Engineer: What is the target?

Analyst: The plug protein gp18 from the baseplate of cyanophage Pam3, or possibly one domain of it. The site combines a hydrophobic patch on strands with charged residues and nearby loops. All structures and binding outcomes here are computed, not measured.

Engineer: The target sequence is: MADKYVAMPLFSDPFYTYTISLQGESYIFEFLYNERAQLYFFSLYDSDNVPIVLGEALVPNYPILKDYATFPLTGFLWMEEKADIISEPYKTYPEAIDQYYNLFYIYETEDE

The starting nanobody is: EVQLVESGGGLVQAGGSLRLSCVASGIDIELYVLAWYRQPPGNERDWVATIWGHYLFYADSVKGRFTVSRDNAKNTLYLQMNSLEPEDTATYYCWDHEEMIWGQGTLVTVSS

Numbering is sequential along each chain, not by an antibody scheme. How do they meet?

Analyst: The binder's CDR2, including W52, Y55 and F57, covers target F76, W78 and I106, and reaches D3 and E108. Binder V33 in CDR1, with H97 and E98 in CDR3, meets the target loop carrying Y62, P63 and K66. Each candidate makes swaps in the incumbent, the best binder so far.

Engineer: Does the V33G, W52M, E98K candidate retain less affinity than the incumbent?

Analyst: Yes, far less is predicted, and it has no reliable pose. V33 and W52 normally touch target P63 and K66, while E98 forms a salt bridge with K66. The swaps remove bulk and may set lysine against lysine.

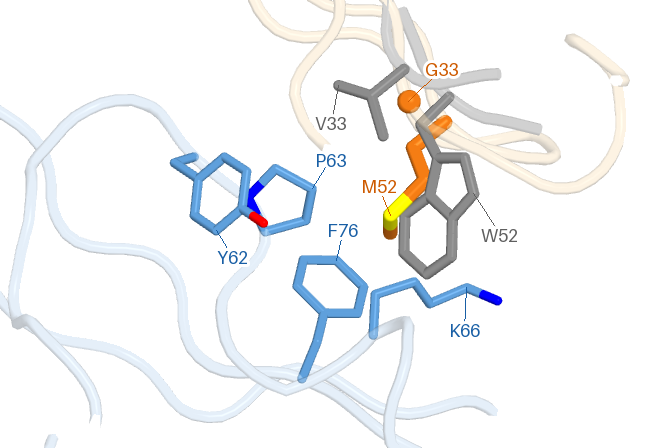
W52M and V33G near target Y62, P63, K66 and F76, with old side chains gray, new ones orange and target residues blue. In every panel, a dashed line is a polar contact in that particular model; the description keeps to bonds found in a majority of the models.

Engineer: Does Y55W with E98D improve recognition?

Analyst: No, predicted recognition is about the same, so the incumbent stays. W55 loses tyrosine's hydrogen bond to target D3 but extends to E108, and D98 keeps the K66 bridge. Framework R45 loses a backbone hydrogen bond to target K91.

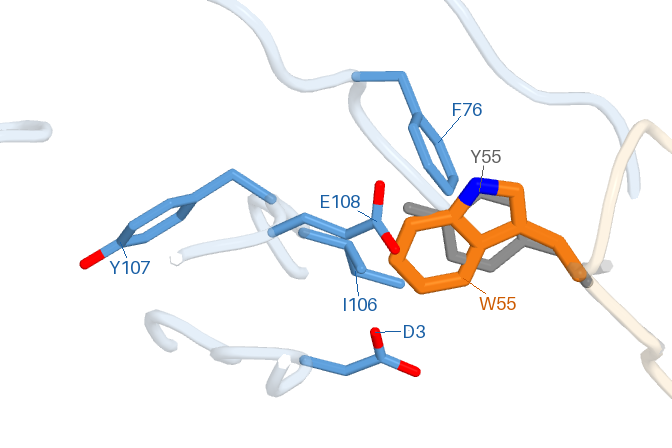
Y55W beside target D3, F76, I106 and E108.

Engineer: Do T50I, H54N and Y55T, all in CDR2, compromise binding?

Analyst: Yes, severely in the prediction, with no dependable placement. Isoleucine cannot make T50's hydrogen bond to the target's N61 backbone, asparagine may alter H54's contact with D3, and threonine probably leaves F76 and I106 uncovered.

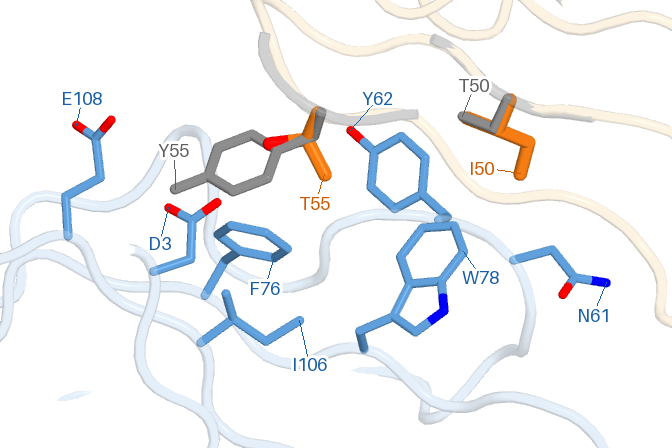
Y55T and T50I laid onto the earlier pose, near target D3, N61, F76 and I106.

Engineer: Does the V33W, H54K, H97W candidate retain less affinity?

Analyst: Yes, it is expected to retain far less, and its position is uncertain. V33 and H97 both rest against target Y62, so tryptophans may crowd that loop, though H54K could also contribute.

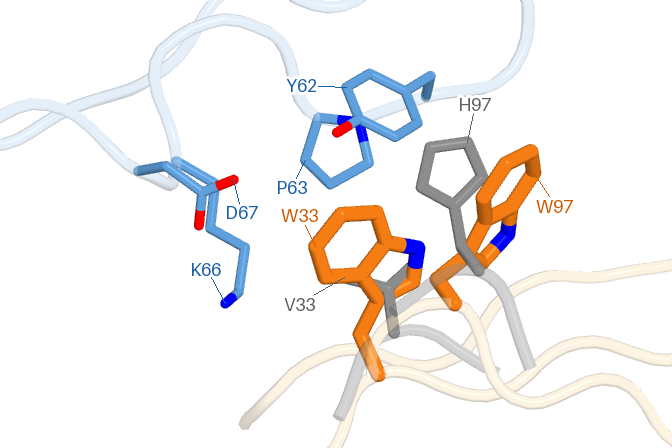
V33W and H97W near target Y62, P63 and K66.

Engineer: Does F57P with E98D improve recognition?

Analyst: No, modelled recognition worsens sharply and no clear pose emerges. E98D was tolerated earlier, so suspicion falls on proline. It removes the ring against target F76, W78 and I106 and may distort the backbone.

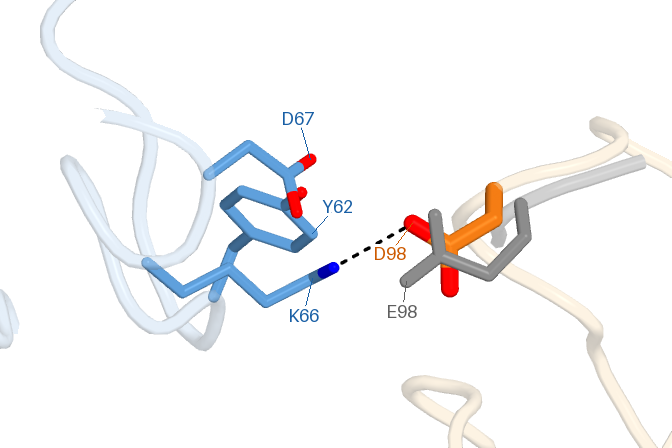
E98D near target Y62, K66 and D67.

Engineer: Do T50S, Y55F and H97R compromise binding?

Analyst: Yes, predicted binding falls, without a trustworthy pose. Serine offers target W78 less surface, phenylalanine lacks a hydroxyl for D3, and arginine brings positive charge near K66. Their effects cannot be separated.

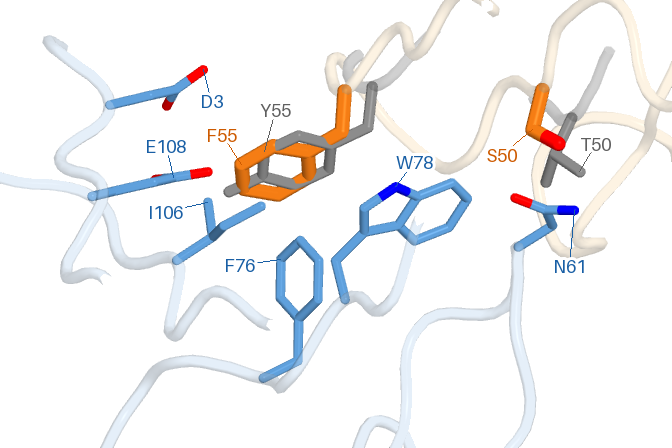
Y55F and T50S near target D3, N61, F76 and W78.

Engineer: Does the V33I, T50L, H54K candidate retain less affinity?

Analyst: Yes, less is predicted. I33 keeps valine's contacts, and K54 forms salt bridges with target D3 and E108. But L50 gives up the N61 hydrogen bond and W78 contact, only grazing N61 and P63. That may outweigh the new charge pairing.

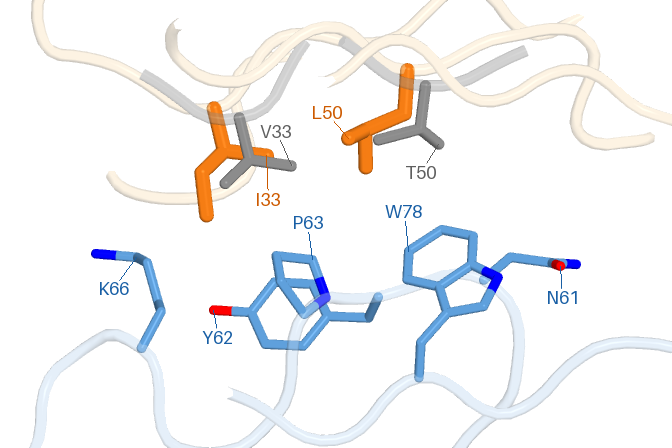
V33I and T50L near target N61, Y62, P63 and W78.

Engineer: Do H54N, Y55E and E98Y improve recognition?

Analyst: No, computed recognition is much worse, with no settled pose. Glutamate replaces a ring beside acidic target D3 and E108, probably inviting repulsion, and tyrosine cannot form the salt bridge to K66.

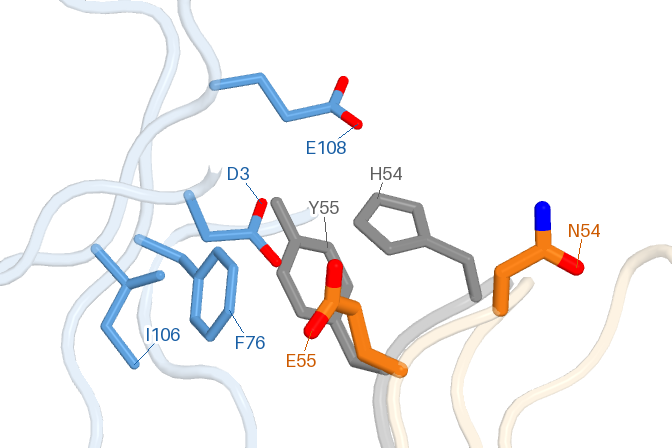
Y55E and H54N laid onto the earlier pose, near target D3, F76, I106 and E108.

Engineer: Do T50L, Y55R and F57M compromise binding?

Analyst: Yes, heavily, and the prediction cannot place the binder reliably. Arginine might suit the target's acids, but the rings over F76 and I106 both give way to flexible chains, which probably cover the patch poorly.

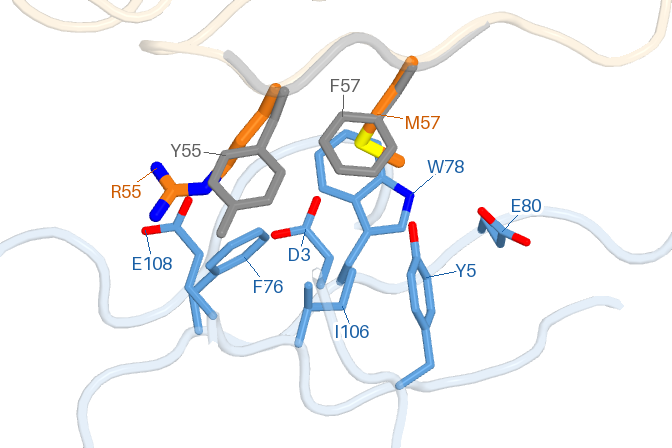
Y55R and F57M laid onto the earlier pose, near target D3, F76, W78 and I106.

Engineer: Does the F57W, E98W candidate retain less affinity?

Analyst: Yes, modelled affinity drops. W57 still meets target F76 and W78 but misses I106, while W98 lies against D67 with no bridge to K66. Here, larger rings seem no substitute for fit and charge.

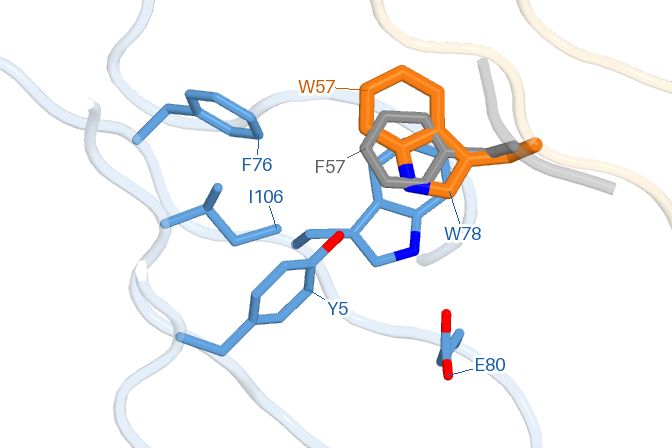
F57W near target F76, W78 and I106.

Engineer: Does V33M with Y55F improve recognition?

Analyst: No, predicted recognition is far worse, and the pose is unresolved. Methionine may fit target Y62, P63 and K66 less well than compact valine, and F55 cannot hydrogen-bond to D3. The size of the loss is not clearly explained.

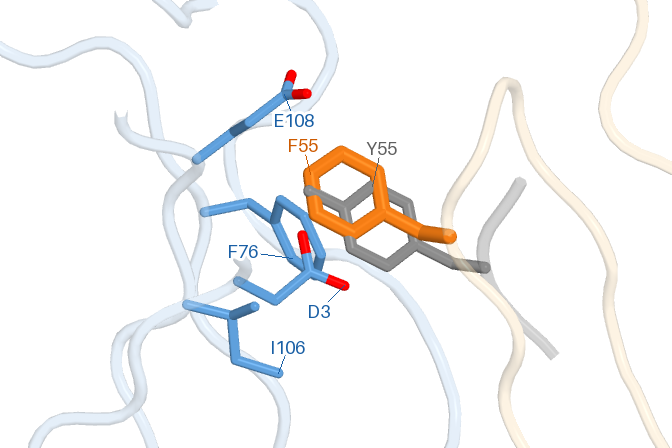
Y55F near target D3, F76 and I106.

Engineer: Does Y55F with E98Q compromise binding?

Analyst: Yes, weaker binding is expected. F55 still touches target D3, F76 and I106, without the hydrogen bond, and neutral Q98 touches K66 without a salt bridge. Framework E44 also approaches target E88, a like charge.

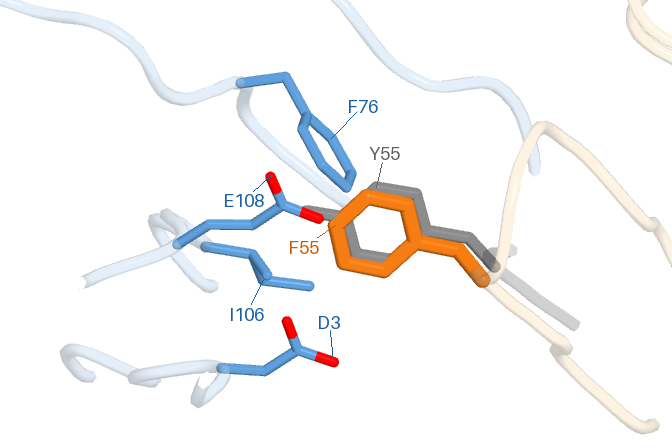
Y55F beside target D3, F76, I106 and E108.

Engineer: Does the H97A, E98D candidate retain less affinity?

Analyst: No, it is predicted to hold more, and becomes the incumbent. A97 still touches target Y62, while D98 keeps the K66 bridge and adds a hydrogen bond to Y62. Alanine may make room for that, although neither swap is tested alone. The gain comes despite losing hydrogen bonds from binder R45 and T50.

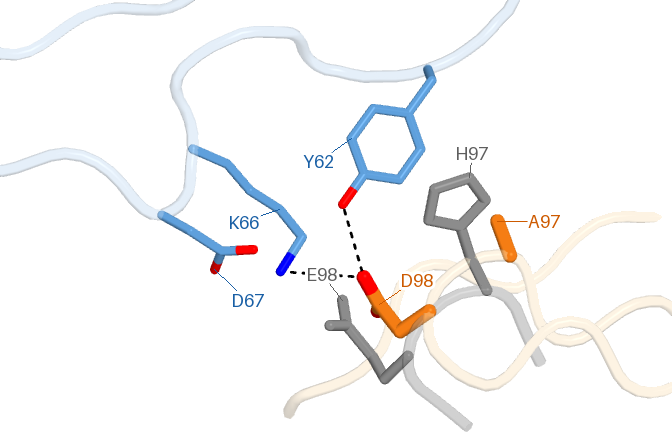
E98D and H97A beside target Y62, K66 and D67.

Engineer: Do V33P, H54V and Y55G improve recognition?

Analyst: No, computed recognition falls steeply, leaving no convincing pose. Valine cannot hydrogen-bond to target D3, glycine strips the ring from F76 and I106, and proline may disturb CDR1.

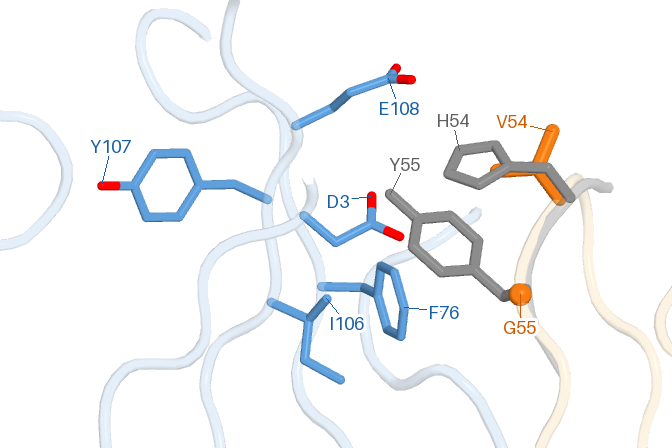
Y55G and H54V laid onto the earlier pose, near target D3, F76, I106 and E108.

Engineer: Do G53R, Y55W and E99N compromise binding?

Analyst: No, they are a predicted improvement and join H97A and E98D in the incumbent. In CDR2, G53 had no steady contact, whereas R53 forms a salt bridge with target E108. W55 keeps tyrosine's packing, reaches E108 and hydrogen-bonds to D3. Position 99 in CDR3 makes no steady contact either way. Better engagement of the target's acids is a plausible cause, but no swap is isolated.

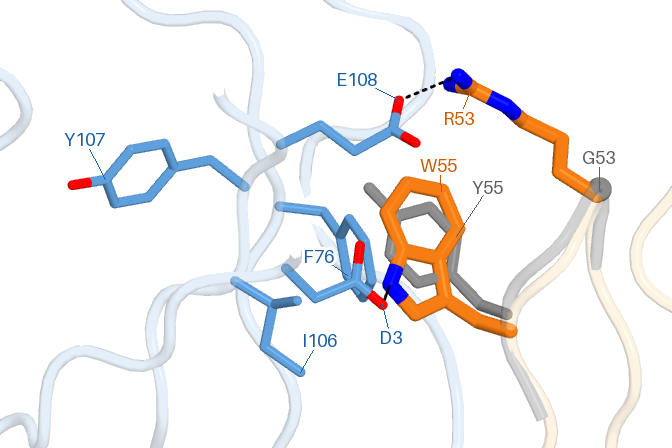
Y55W and G53R beside target D3, F76, I106 and E108.

Engineer: Does the V33F, D98Y candidate retain less affinity?

Analyst: Yes, far less in the prediction. F33 touches the same loop residues as valine, but Y98 loses the links to target K66 and Y62 and merely brushes D67. Losing the acid probably matters, and a new contact from W55 to target Y107 does not compensate.

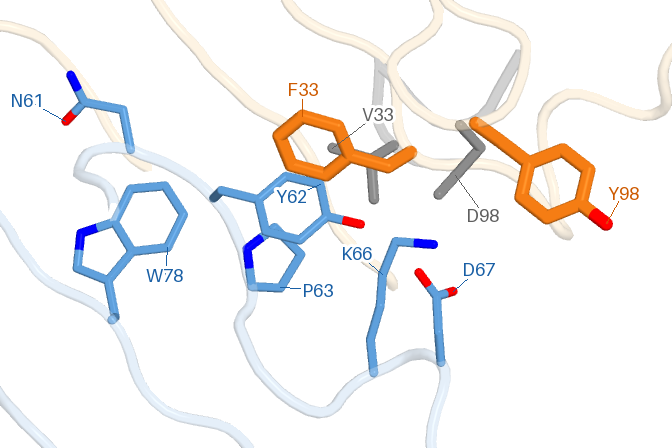
V33F and D98Y near target Y62, P63, K66 and D67.

Engineer: Does V33I with T50E improve recognition?

Analyst: No, predicted recognition worsens. I33 keeps the loop contacts and E50 still touches target W78, but D98 loses its hydrogen bond to Y62. Burying a charge beside W78 may also be costly.

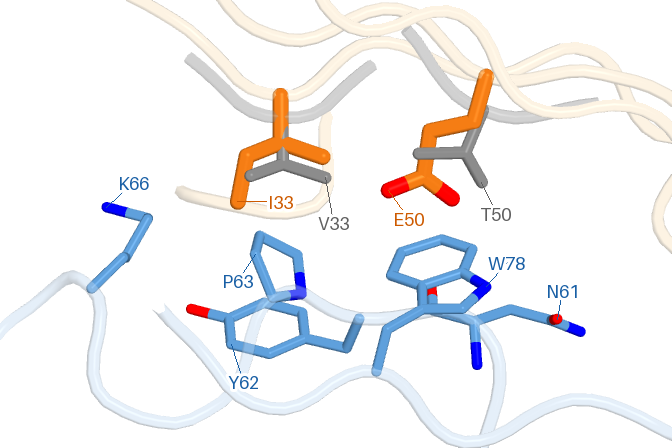
V33I and T50E near target Y62, P63, K66 and W78.

Engineer: Which design is best overall?

Analyst: The one carrying G53R, Y55W, H97A, E98D and E99N. Its predicted binding is far better than the start's, with moderate confidence in the interface. Its sequence is: EVQLVESGGGLVQAGGSLRLSCVASGIDIELYVLAWYRQPPGNERDWVATIWRHWLFYADSVKGRFTVSRDNAKNTLYLQMNSLEPEDTATYYCWDADNMIWGQGTLVTVSS

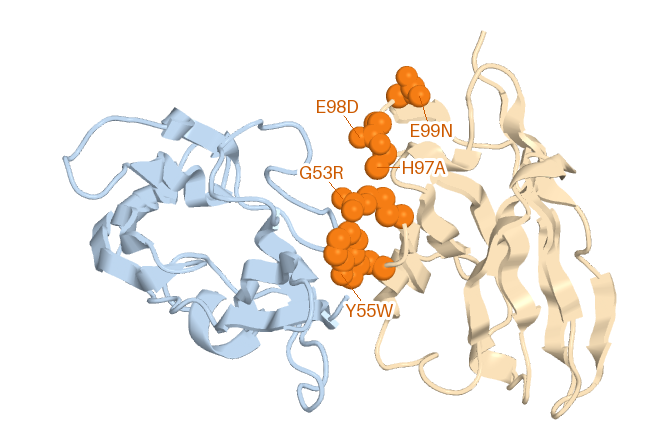
The final complex, with the target pale blue, the binder pale orange and side chains that differ from the start as orange spheres.

Engineer: What does this target want from a binder?

Analyst: The predictions favor aromatic cover for target F76, W78 and I106, supplied by binder W52, W55, F57 and framework W47. They favor hydrogen-bond donors and positive charge toward target D3 and E108, from R53, H54 and W55. At the target's Y62 and K66, they favor compact V33 and A97 beside an acid at 98, with small, uncharged T50 against W78.

They disfavor candidates that remove the rings at 52, 55 or 57, enlarge 33 or 50, or lose the acid at 98. Because swaps always come in groups, these preferences for individual positions remain inferences.